The starting design was a nanobody (VHH) directed at a nucleic acid-binding protein from Methanobrevibacter. Both chains are numbered sequentially, without antibody-specific numbering.

Starting nanobody: DVQLVESGGGLVQAGGSLRVSCAASGRTSNTWYYGWFRQAPGKEREFVAAILWIAGDTYYADSVKGRFTISRDSAKNTVYLQMNSLKPEDTAVYYCAALLSKDYRLMFLPEGYDYWGQGTQVTVSS

Target: MTKPVFYDTDCLSSFLQINRIDLLKKEYSKIIISAKVKEELFDKNTPEKIKNRLTSIIQEGYVEIKDLEFGSAEFEQYYEFITDDKTEDIGKGELSVISLAIVKNGILASNNLNDVCYFVKKYNLEHVTTSKIIVTCYEKRYLTFDEADKIWKELLKNPKHPQMSFKDFYDKNDKMCYE

In silico complex, binder last:
Amino acid sequence: MTKPVFYDTDCLSSFLQINRIDLLKKEYSKIIISAKVKEELFDKNTPEKIKNRLTSIIQEGYVEIKDLEFGSAEFEQYYEFITDDKTEDIGKGELSVISLAIVKNGILASNNLNDVCYFVKKYNLEHVTTSKIIVTCYEKRYLTFDEADKIWKELLKNPKHPQMSFKDFYDKNDKMCYE
Amino acid sequence: DVQLVESGGGLVQAGGSLRVSCAASGRTSNTWYYGWFRQAPGKEREFVAAILWIAGDTYYADSVKGRFTISRDSAKNTVYLQMNSLKPEDTAVYYCAALLSKDYRLMFLPEGYDYWGQGTQVTVSS
């Protein structure tokens, strides 16, 4: 049984954008997002293809939406973050997912290293990025090199992704938050 | 000390809308929550809505959720309560209050709040 994986908006939207949710199904059992992340993904400015693809996987039962129930441990963790000077400026969607990952002992799937590495180090969180998930899929032979390279070129359109080739990223073996 | 002055109350027909305001002044930097409470004749003061000032997170009583919106204007140190789809049951004196504790469990409790305004009457006619 794999640990639950909690996705922030950017990481999940990357897989919806390239239409490769199948890779997440092969590596992980379920997508978990917060109610706040769901709101962000269904925002009026989100492309309709993203909303349609998300709706489809929700209807399949592959996505679990977790609310931060008032007074729960995950709410208290979130509340601590939004009232702390060091963390209050981080997006609430992101903080909600980080709080869930901490309390539920899960994996945080997020691309925003500037914000999340603080939490990864402080709370000893397991953490993956979109880029590292693609590397894992290549290493597990879910993707050939050519397939991974093609996916990577689509991901490069997002400036938050590592701006290098798939080969160079793979060879660099960046430890991300875990230096 | 925090001084709170409510305004904007009045008479409105059922189904109508009204916005009440609360201007905060004095030593406001230690305030964690501003809350709206209401008191109908013969009833206890009850929680309506609160806003966590620094973060902007909002909380609502079940009876008003979806109809009322609390908001803030940080530049004016002012809190607003937008009341839509008003019902005769919403008739009450509306009070603004300031809570100096970050303990979220106190935000629902009138007795937890440190400073209060004078109240503004809201009357909803049939």
């Amino acid at each position: 049984m794999t640990k639950p994986v909690f996705y922030d908006t950017d990481c999940l939207s990357s897989f919806l954008q390239i239409n490769r949710i199948d890779l997440l199904k092969k590596e992980y059992s379920k997508i978990i997002i917060s109610a706040k992340v769901k709101e962000e993904l269904f925002d009026k400015n989100t492309p309709e293809k993203i909303k349609n693809r998300l709706t489809s996987i929700i209807q399949e039962g592959y996505v679990e939406i977790k609310d931060l129930e008032f007074g729960s441990a995950e709410f208290e963790q979130y509340y601590e973050f939004i009232t702390d000077d060091k963390t209050e400026d981080i997006g609430k969607g992101e903080l909600s997912v980080i709080s869930l990952a901490i309390v539920k002992n899960g994996i945080l799937a997020s691309n925003n290293l500037n914000d999340v590495c603080y939490f990864v180090k402080k709370y000893n969180l397991e953490h993956v990025t979109t880029s590292k998930i693609i590397v894992t899929c290549y290493e597990k032979r879910y993707l050939t090199f050519d397939e991974a390279d093609k996916i990577w070129k689509e991901l490069l359109k997002n400036p938050k992704h590592p701006q290098m080739s798939f080969k160079d990223f793979y060879d660099k073996n960046d430890k991300m938050c875990y230096e | 000390d925090v001084q709170l002055v409510e305004s904007g109350g009045g008479l409105v027909q059922a189904g109508g809308s009204l916005r009440v305001s609360c201007a905060a002044s004095g030593r406001t930097s230690n305030t964690w929550y501003y809350g709206w409470f209401r008191q109908a004749p013969g009833k206890e003061r009850e929680f309506v809505a609160a806003i966590l000032w620094i973060a902007g997170d909002t909380y609502y009583a079940d009876s008003v959720k979806g109809r009322f919106t609390i908001s803030r204007d940080s530049a004016k140190n002012t809190v607003y309560l937008q009341m839509n789809s008003l019902k005769p049951e919403d008739t009450a004196v509306y009070y603004c209050a300031a809570l100096l504790s970050k303990d979220y469990r106190l935000m629902f409790l009138p007795e937890g709040y440190d400073y209060w305004g004078q109240g503004t009457q809201v009357t909803v006619s049939s």

The nanobody lay along a helical stretch of the target. CDR3 covered the target's Phe70, Gly71, Phe75, Glu76 and Tyr79, while CDR1 met Tyr79 and Thr83. CDR2 shared much of this surface and also reached Tyr78, Ile82 and Lys92. All structures and effects described here came from computation, and none was measured experimentally.

## Trial 1: Y33L+L52F+D57T+Y59F

The binder's Tyr33 hydrogen-bonded to the target's Tyr79, Leu52 touched Tyr79, Ile82 and Thr83, Asp57 engaged Tyr78 and Lys92, and Tyr59 rested on Phe70 and Phe75. Predicted affinity for the variant fell sharply. It could not be placed reliably on the target, and no single change could be blamed.

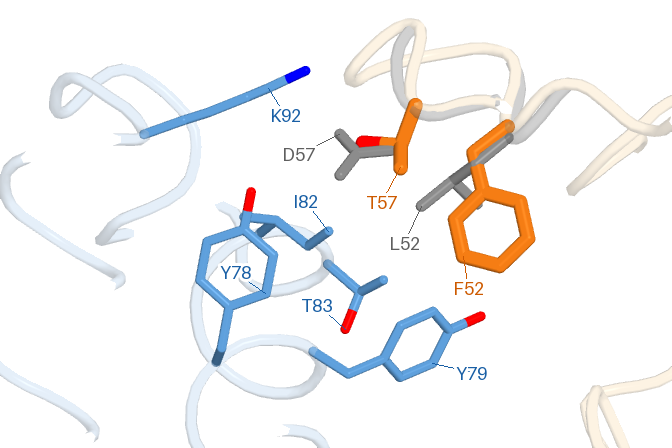
D57T and L52F, with the variant overlaid on the earlier pose, near target Tyr78, Tyr79, Ile82, Thr83 and Lys92 (old side chains gray, new orange, target blue). Only one of the repeated predictions is pictured each time, with dashes for its possible hydrogen bonds; the discussion ignores those that don't recur across predictions.

## Trial 2: M107A

Met107 in CDR3 lay against the target's Phe70. With M107A, modelled binding came out weaker than for the current lead, still the starting design. Alanine made no lasting contact, and the binder's Tyr59 and Tyr104 lost Phe75 and Gly71, respectively. A long nonpolar side chain probably both covered Phe70 and supported its neighbors.

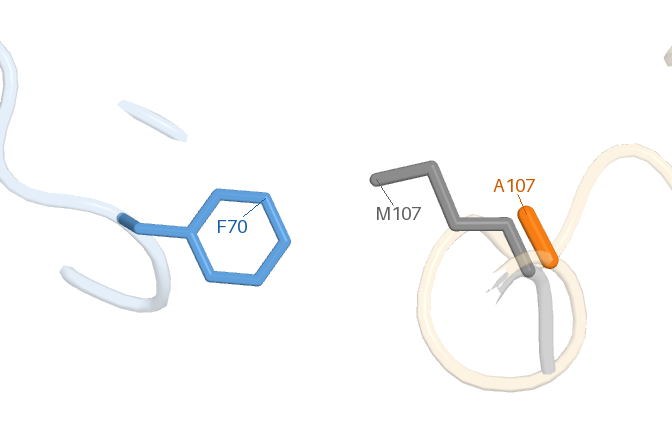
M107A beside target Phe70.

## Trial 3: Y33F

Tyr33 in CDR1 both packed against and hydrogen-bonded to the target's Tyr79. Introduced into the current lead, Y33F produced a gain in predicted binding and was carried forward. Phe33 kept the ring contact, while the binder's Lys102 gained packing against Tyr79 and Thr83 and a hydrogen bond to Thr83. The hydroxyl's bond may not have repaid the cost of removing it from water.

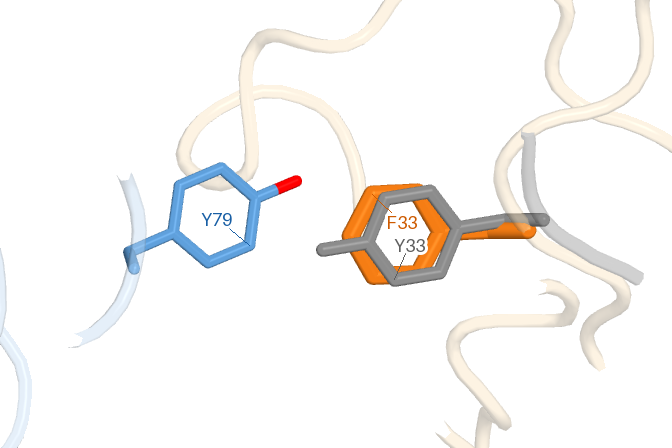
Y33F beside target Tyr79.

## Trial 4: K102P

Lys102 in CDR3 touched the target's Tyr79 and Thr83, hydrogen-bonding to the former through its backbone and also to the latter. Computed affinity for the K102P variant dropped steeply. Only the backbone bond survived. Besides removing the other contacts, proline may have forced an unfavorable shape on the loop.

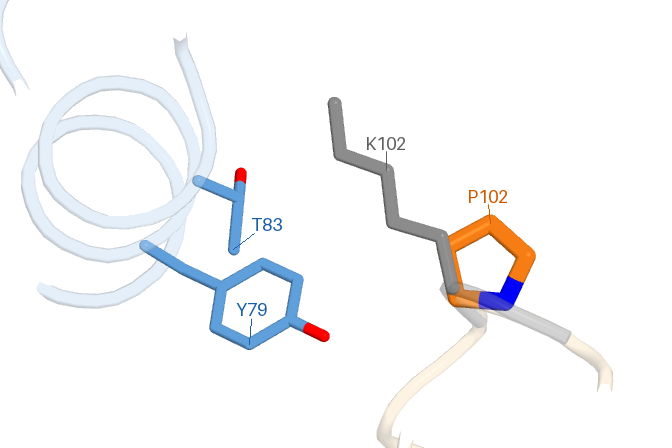
K102P with target Tyr79 and Thr83.

## Trial 5: D57Q

In the current lead, Asp57 of CDR2 formed salt bridges with the target's Lys36 and Lys92 and a hydrogen bond with Tyr78. With D57Q, predicted binding came out far weaker. Glutamine kept the Tyr78 bond and touched Ile82, but its neutral amide could not form salt bridges. Negative charge therefore appeared important beside these lysines.

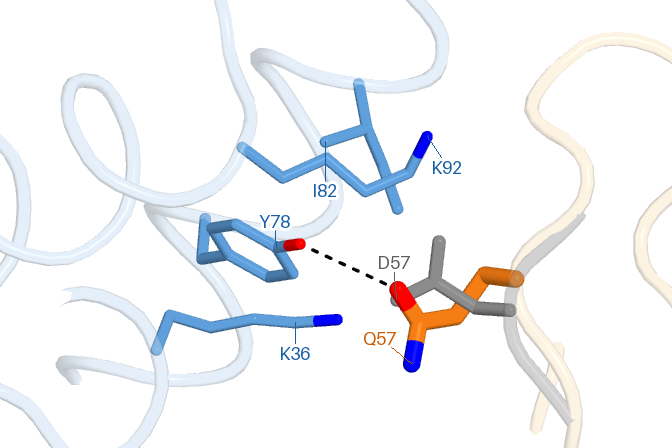
D57Q among target Lys36, Tyr78, Ile82 and Lys92.

## Trial 6: F33R+D57A+Y59R+Y104S

The binder's Phe33, Tyr59 and Tyr104 together covered the target's Phe70, Phe75, Glu76 and Tyr79, while Asp57 held Lys36, Tyr78 and Lys92. These changes produced a large loss in modelled binding, and no dependable pose emerged. Removing the aromatic rings and the acid together probably stripped away both packing and charge pairing.

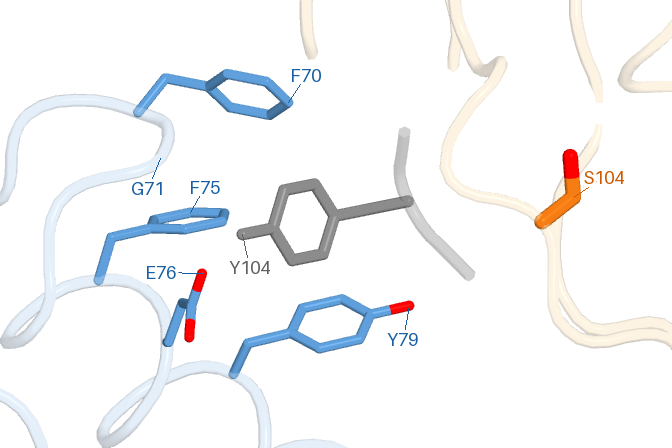
Y104S, with the variant overlaid on the earlier pose, near target Phe70, Gly71, Phe75, Glu76 and Tyr79.

## Trial 7: L52V

Leu52 in CDR2 sat against the target's Tyr79 and Ile82. Predicted affinity for the L52V variant went down markedly. Valine only grazed Tyr79 and Thr83 and no longer reached Ile82. Although also hydrophobic, it is a carbon shorter and probably left a gap.

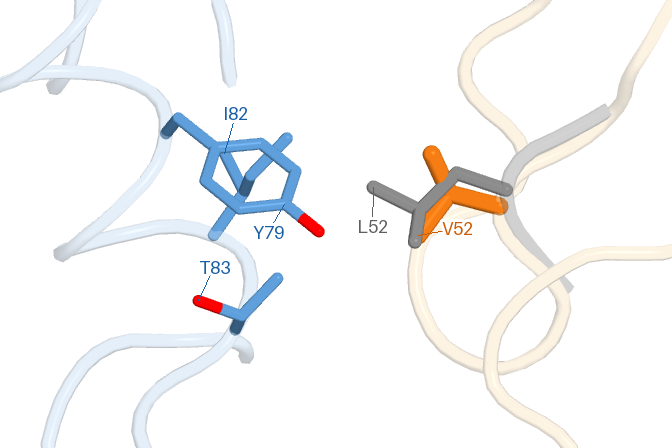
L52V near target Tyr79, Ile82 and Thr83.

## Trial 8: G112E

Gly112 in CDR3 had no persistent contact with the target. With G112E, computed binding came out about equal to that of the current lead, which was retained. Glutamate also stayed clear of the target, likely explaining the tolerance. The binder's Lys102 lost its packing against Tyr79 at no evident cost.

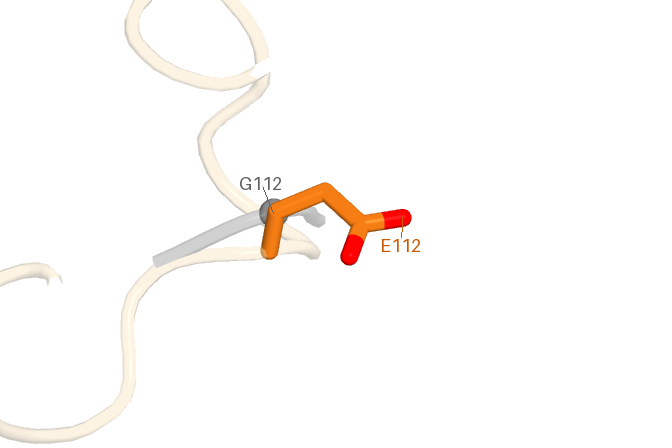
G112E, with no target residue near enough to draw.

## Trial 9: Y104L

Tyr104 in CDR3 spanned the target's Phe70, Phe75, Glu76 and Tyr79 and hydrogen-bonded to Glu76. Introduced into the current lead, Y104L produced a severe loss in predicted binding. The complex could no longer be modelled with confidence, suggesting that this broad aromatic patch needed a flat ring that leucine could not imitate.

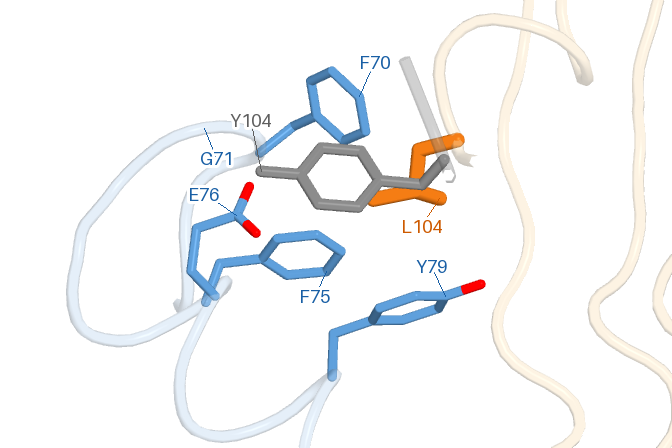
Y104L with target Phe70, Gly71, Phe75, Glu76 and Tyr79.

## Trial 10: L52F+I54L+Y59L+K102R

The binder's Leu52 touched the target's Tyr79 and Ile82, Ile54 touched Glu88, Tyr59 covered Phe70 and Phe75, and Lys102 met Tyr79 and Thr83. Expected affinity for the variant fell greatly, and its placement was uncertain. L52F, shared with trial 1, may have crowded the interface, but both trials also altered Tyr59, so the cause remained unresolved.

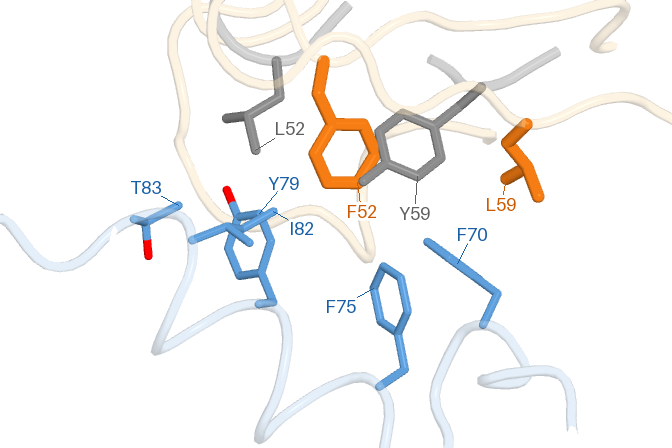
L52F and Y59L near target Phe70, Phe75, Tyr79, Ile82 and Thr83.

## Trial 11: Y104W+M107L+F108M+G112E

In CDR3, Tyr104 occupied the target's aromatic patch and bonded to Glu76, Met107 and Phe108 touched Phe70, and Gly112 made no regular contact. With these changes, predicted binding came out stronger than for the current lead, and all were carried forward.

Trp104 gave up the hydrogen bond but covered the same patch plus Gly71. Leu107 and Met108 stayed on Phe70, Glu112 remained uninvolved, and Lys102 kept only its backbone bond. The larger ring might have improved packing, but its effect was not isolated. G112E alone had been neutral.

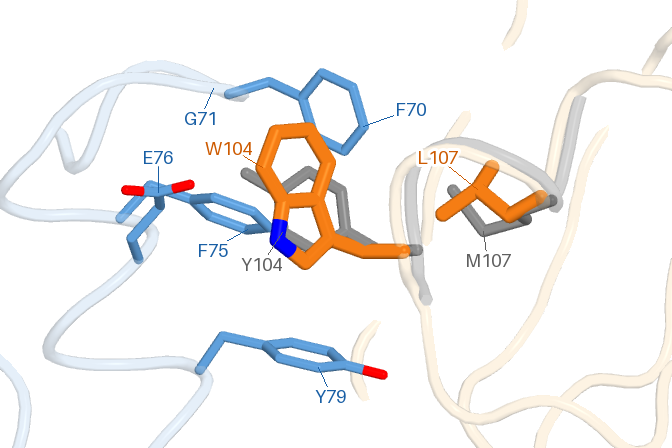
Y104W and M107L against target Phe70, Gly71, Phe75, Glu76 and Tyr79.

## Trial 12: Y59P

Tyr59 in CDR2 lay on the target's Phe70 and Phe75. Introduced into the current lead, Y59P produced a large loss in computed binding. Proline reached only Phe70. The binder's Leu52 and Ala55 both lost Ile82, and the Ala55 backbone exchanged its bond to Lys92 for one to Lys36. Proline probably displaced CDR2 as well as removing an aromatic contact.

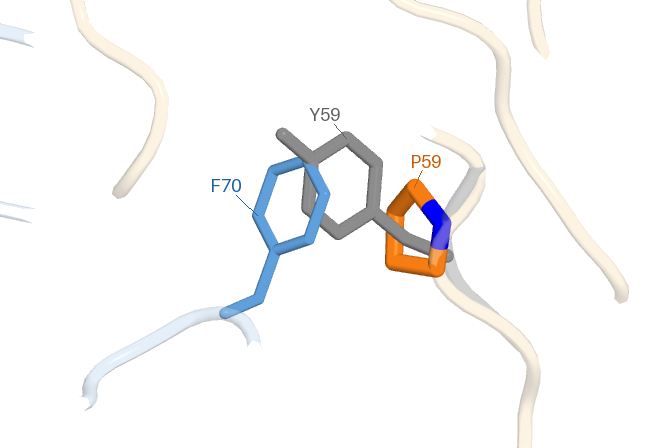
Y59P beside target Phe70, with the old binder overlaid on the new pose.

## Trial 13: T31I+F33Y+W104Y+L107M

The binder's Thr31 had no stable contact, Phe33 touched the target's Tyr79, Trp104 filled the aromatic patch, and Leu107 met Phe70. Predicted affinity for the variant went down. Ile31 made no lasting contact either, Met107 kept Phe70, and Tyr33 and Tyr104 regained hydrogen bonds to Tyr79 and Glu76, although Tyr33 lost its packing. The decline agreed with trial 3, but could not be assigned to one change.

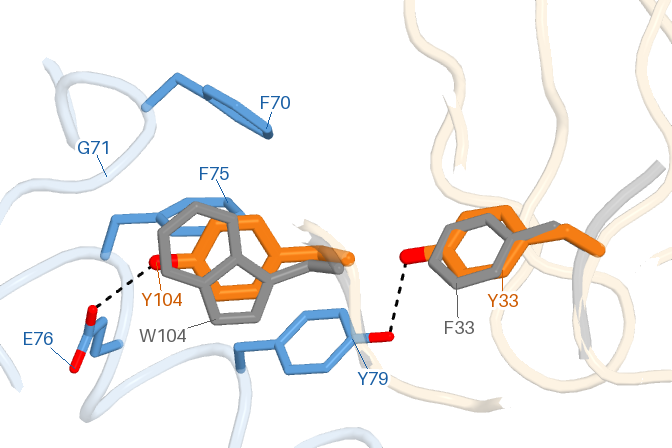
W104Y and F33Y near target Phe70, Gly71, Phe75, Glu76 and Tyr79.

## Trial 14: A55Y

Ala55 in CDR2 touched the target's Ile82, and its backbone hydrogen-bonded to Lys92. With A55Y, modelled binding came out weaker than for the current lead. Tyrosine kept both interactions, reached Thr83 and hydrogen-bonded to Glu88, but the binder's Leu52 lost Tyr79 and Ile82. The added bulk seemingly disturbed packing worth more than the new contacts.

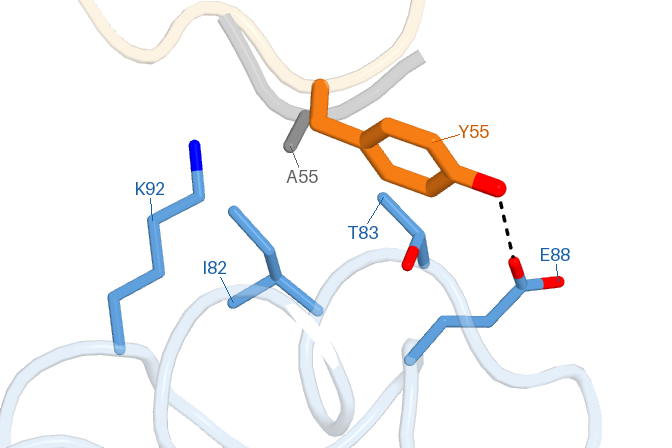
A55Y among target Ile82, Thr83, Glu88 and Lys92.

## Trial 15: I54K

Ile54 in CDR2 only brushed Glu88, in a loop of the target. Introduced into the current lead, I54K produced a gain in predicted binding and was kept. Lysine lay along Glu88 and formed a salt bridge with it. A flexible, positive side chain evidently suited this acidic loop better than a branched hydrocarbon.

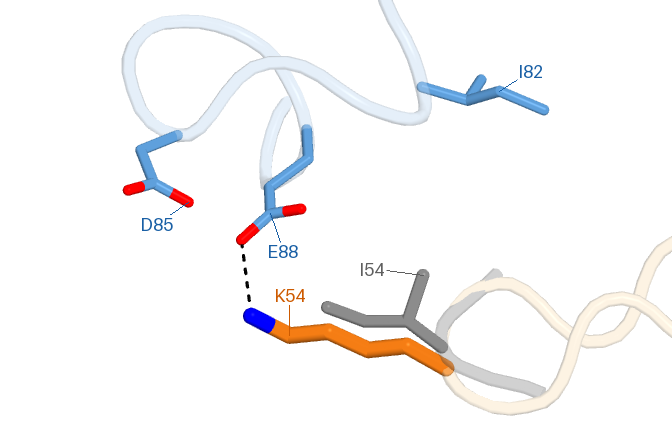
I54K near target Ile82, Asp85 and Glu88.

## Trial 16: F33Y+A55R+W104Y+E112G

The binder's Phe33 touched the target's Tyr79, Ala55 met Ile82 and Lys92, Trp104 covered the aromatic patch, and Glu112 had no partner. Computed affinity for the variant dropped substantially.

Tyr33, Arg55 and Tyr104 added hydrogen bonds to Tyr79, the Ile90 backbone and Glu76, respectively, and Lys54 gained a salt bridge with Asp85. However, Leu52 lost Tyr79, and the binder's Arg105 lost a salt bridge with Glu76. Bulk at position 55 may again have unsettled Leu52, though the tyrosines could also have contributed.

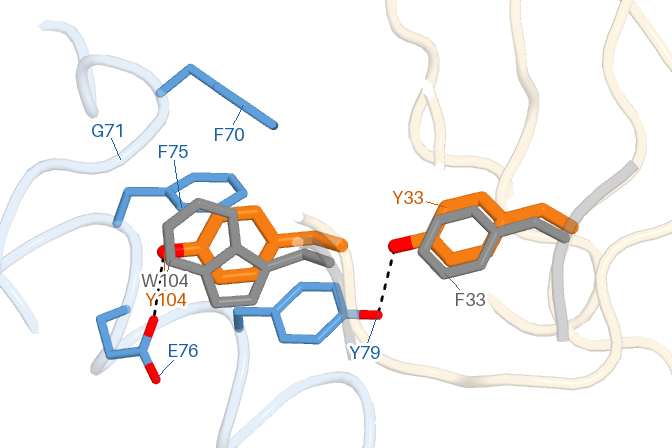
W104Y and F33Y with target Phe70, Gly71, Phe75, Glu76 and Tyr79.

## What the target wants from a binder

The best design, from trial 15, carried Y33F+I54K+Y104W+M107L+F108M+G112E. It had a confidently modelled interface and was predicted to bind far better than the start.

Final nanobody: DVQLVESGGGLVQAGGSLRVSCAASGRTSNTWFYGWFRQAPGKEREFVAAILWKAGDTYYADSVKGRFTISRDSAKNTVYLQMNSLKPEDTAVYYCAALLSKDWRLLMLPEEYDYWGQGTQVTVSS

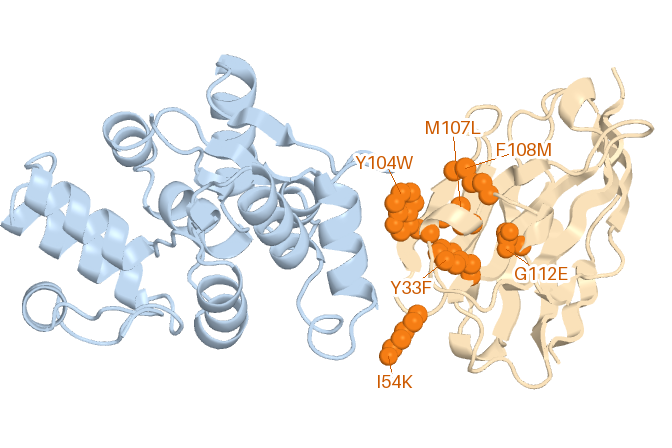
The final complex, with the target pale blue, the binder pale orange and side chains that differ from the start as orange spheres.

The predictions favored broad nonpolar coverage of the target's Phe70, Phe75, Tyr79 and Ile82. On the binder, this meant a large aromatic ring at 104 (tryptophan in the best design), phenylalanine at 33, leucine at 52, tyrosine at 59, and sizeable hydrophobic side chains at 107 and probably 108. Around this core they favored complementary charges, with Asp57 facing the target's Lys92 and Lys54 facing Glu88. Arg105 also paired with Glu76, though it was never varied, and position 112 tolerated either residue tried.

The predictions disfavored shrinking residues 52, 104 or 107, neutralizing Asp57, enlarging Ala55, and placing proline at 59 or 102. Extra hydrogen bonds were no guarantee of improvement, and the models generally preferred designs that preserved close packing and matched the charges around it.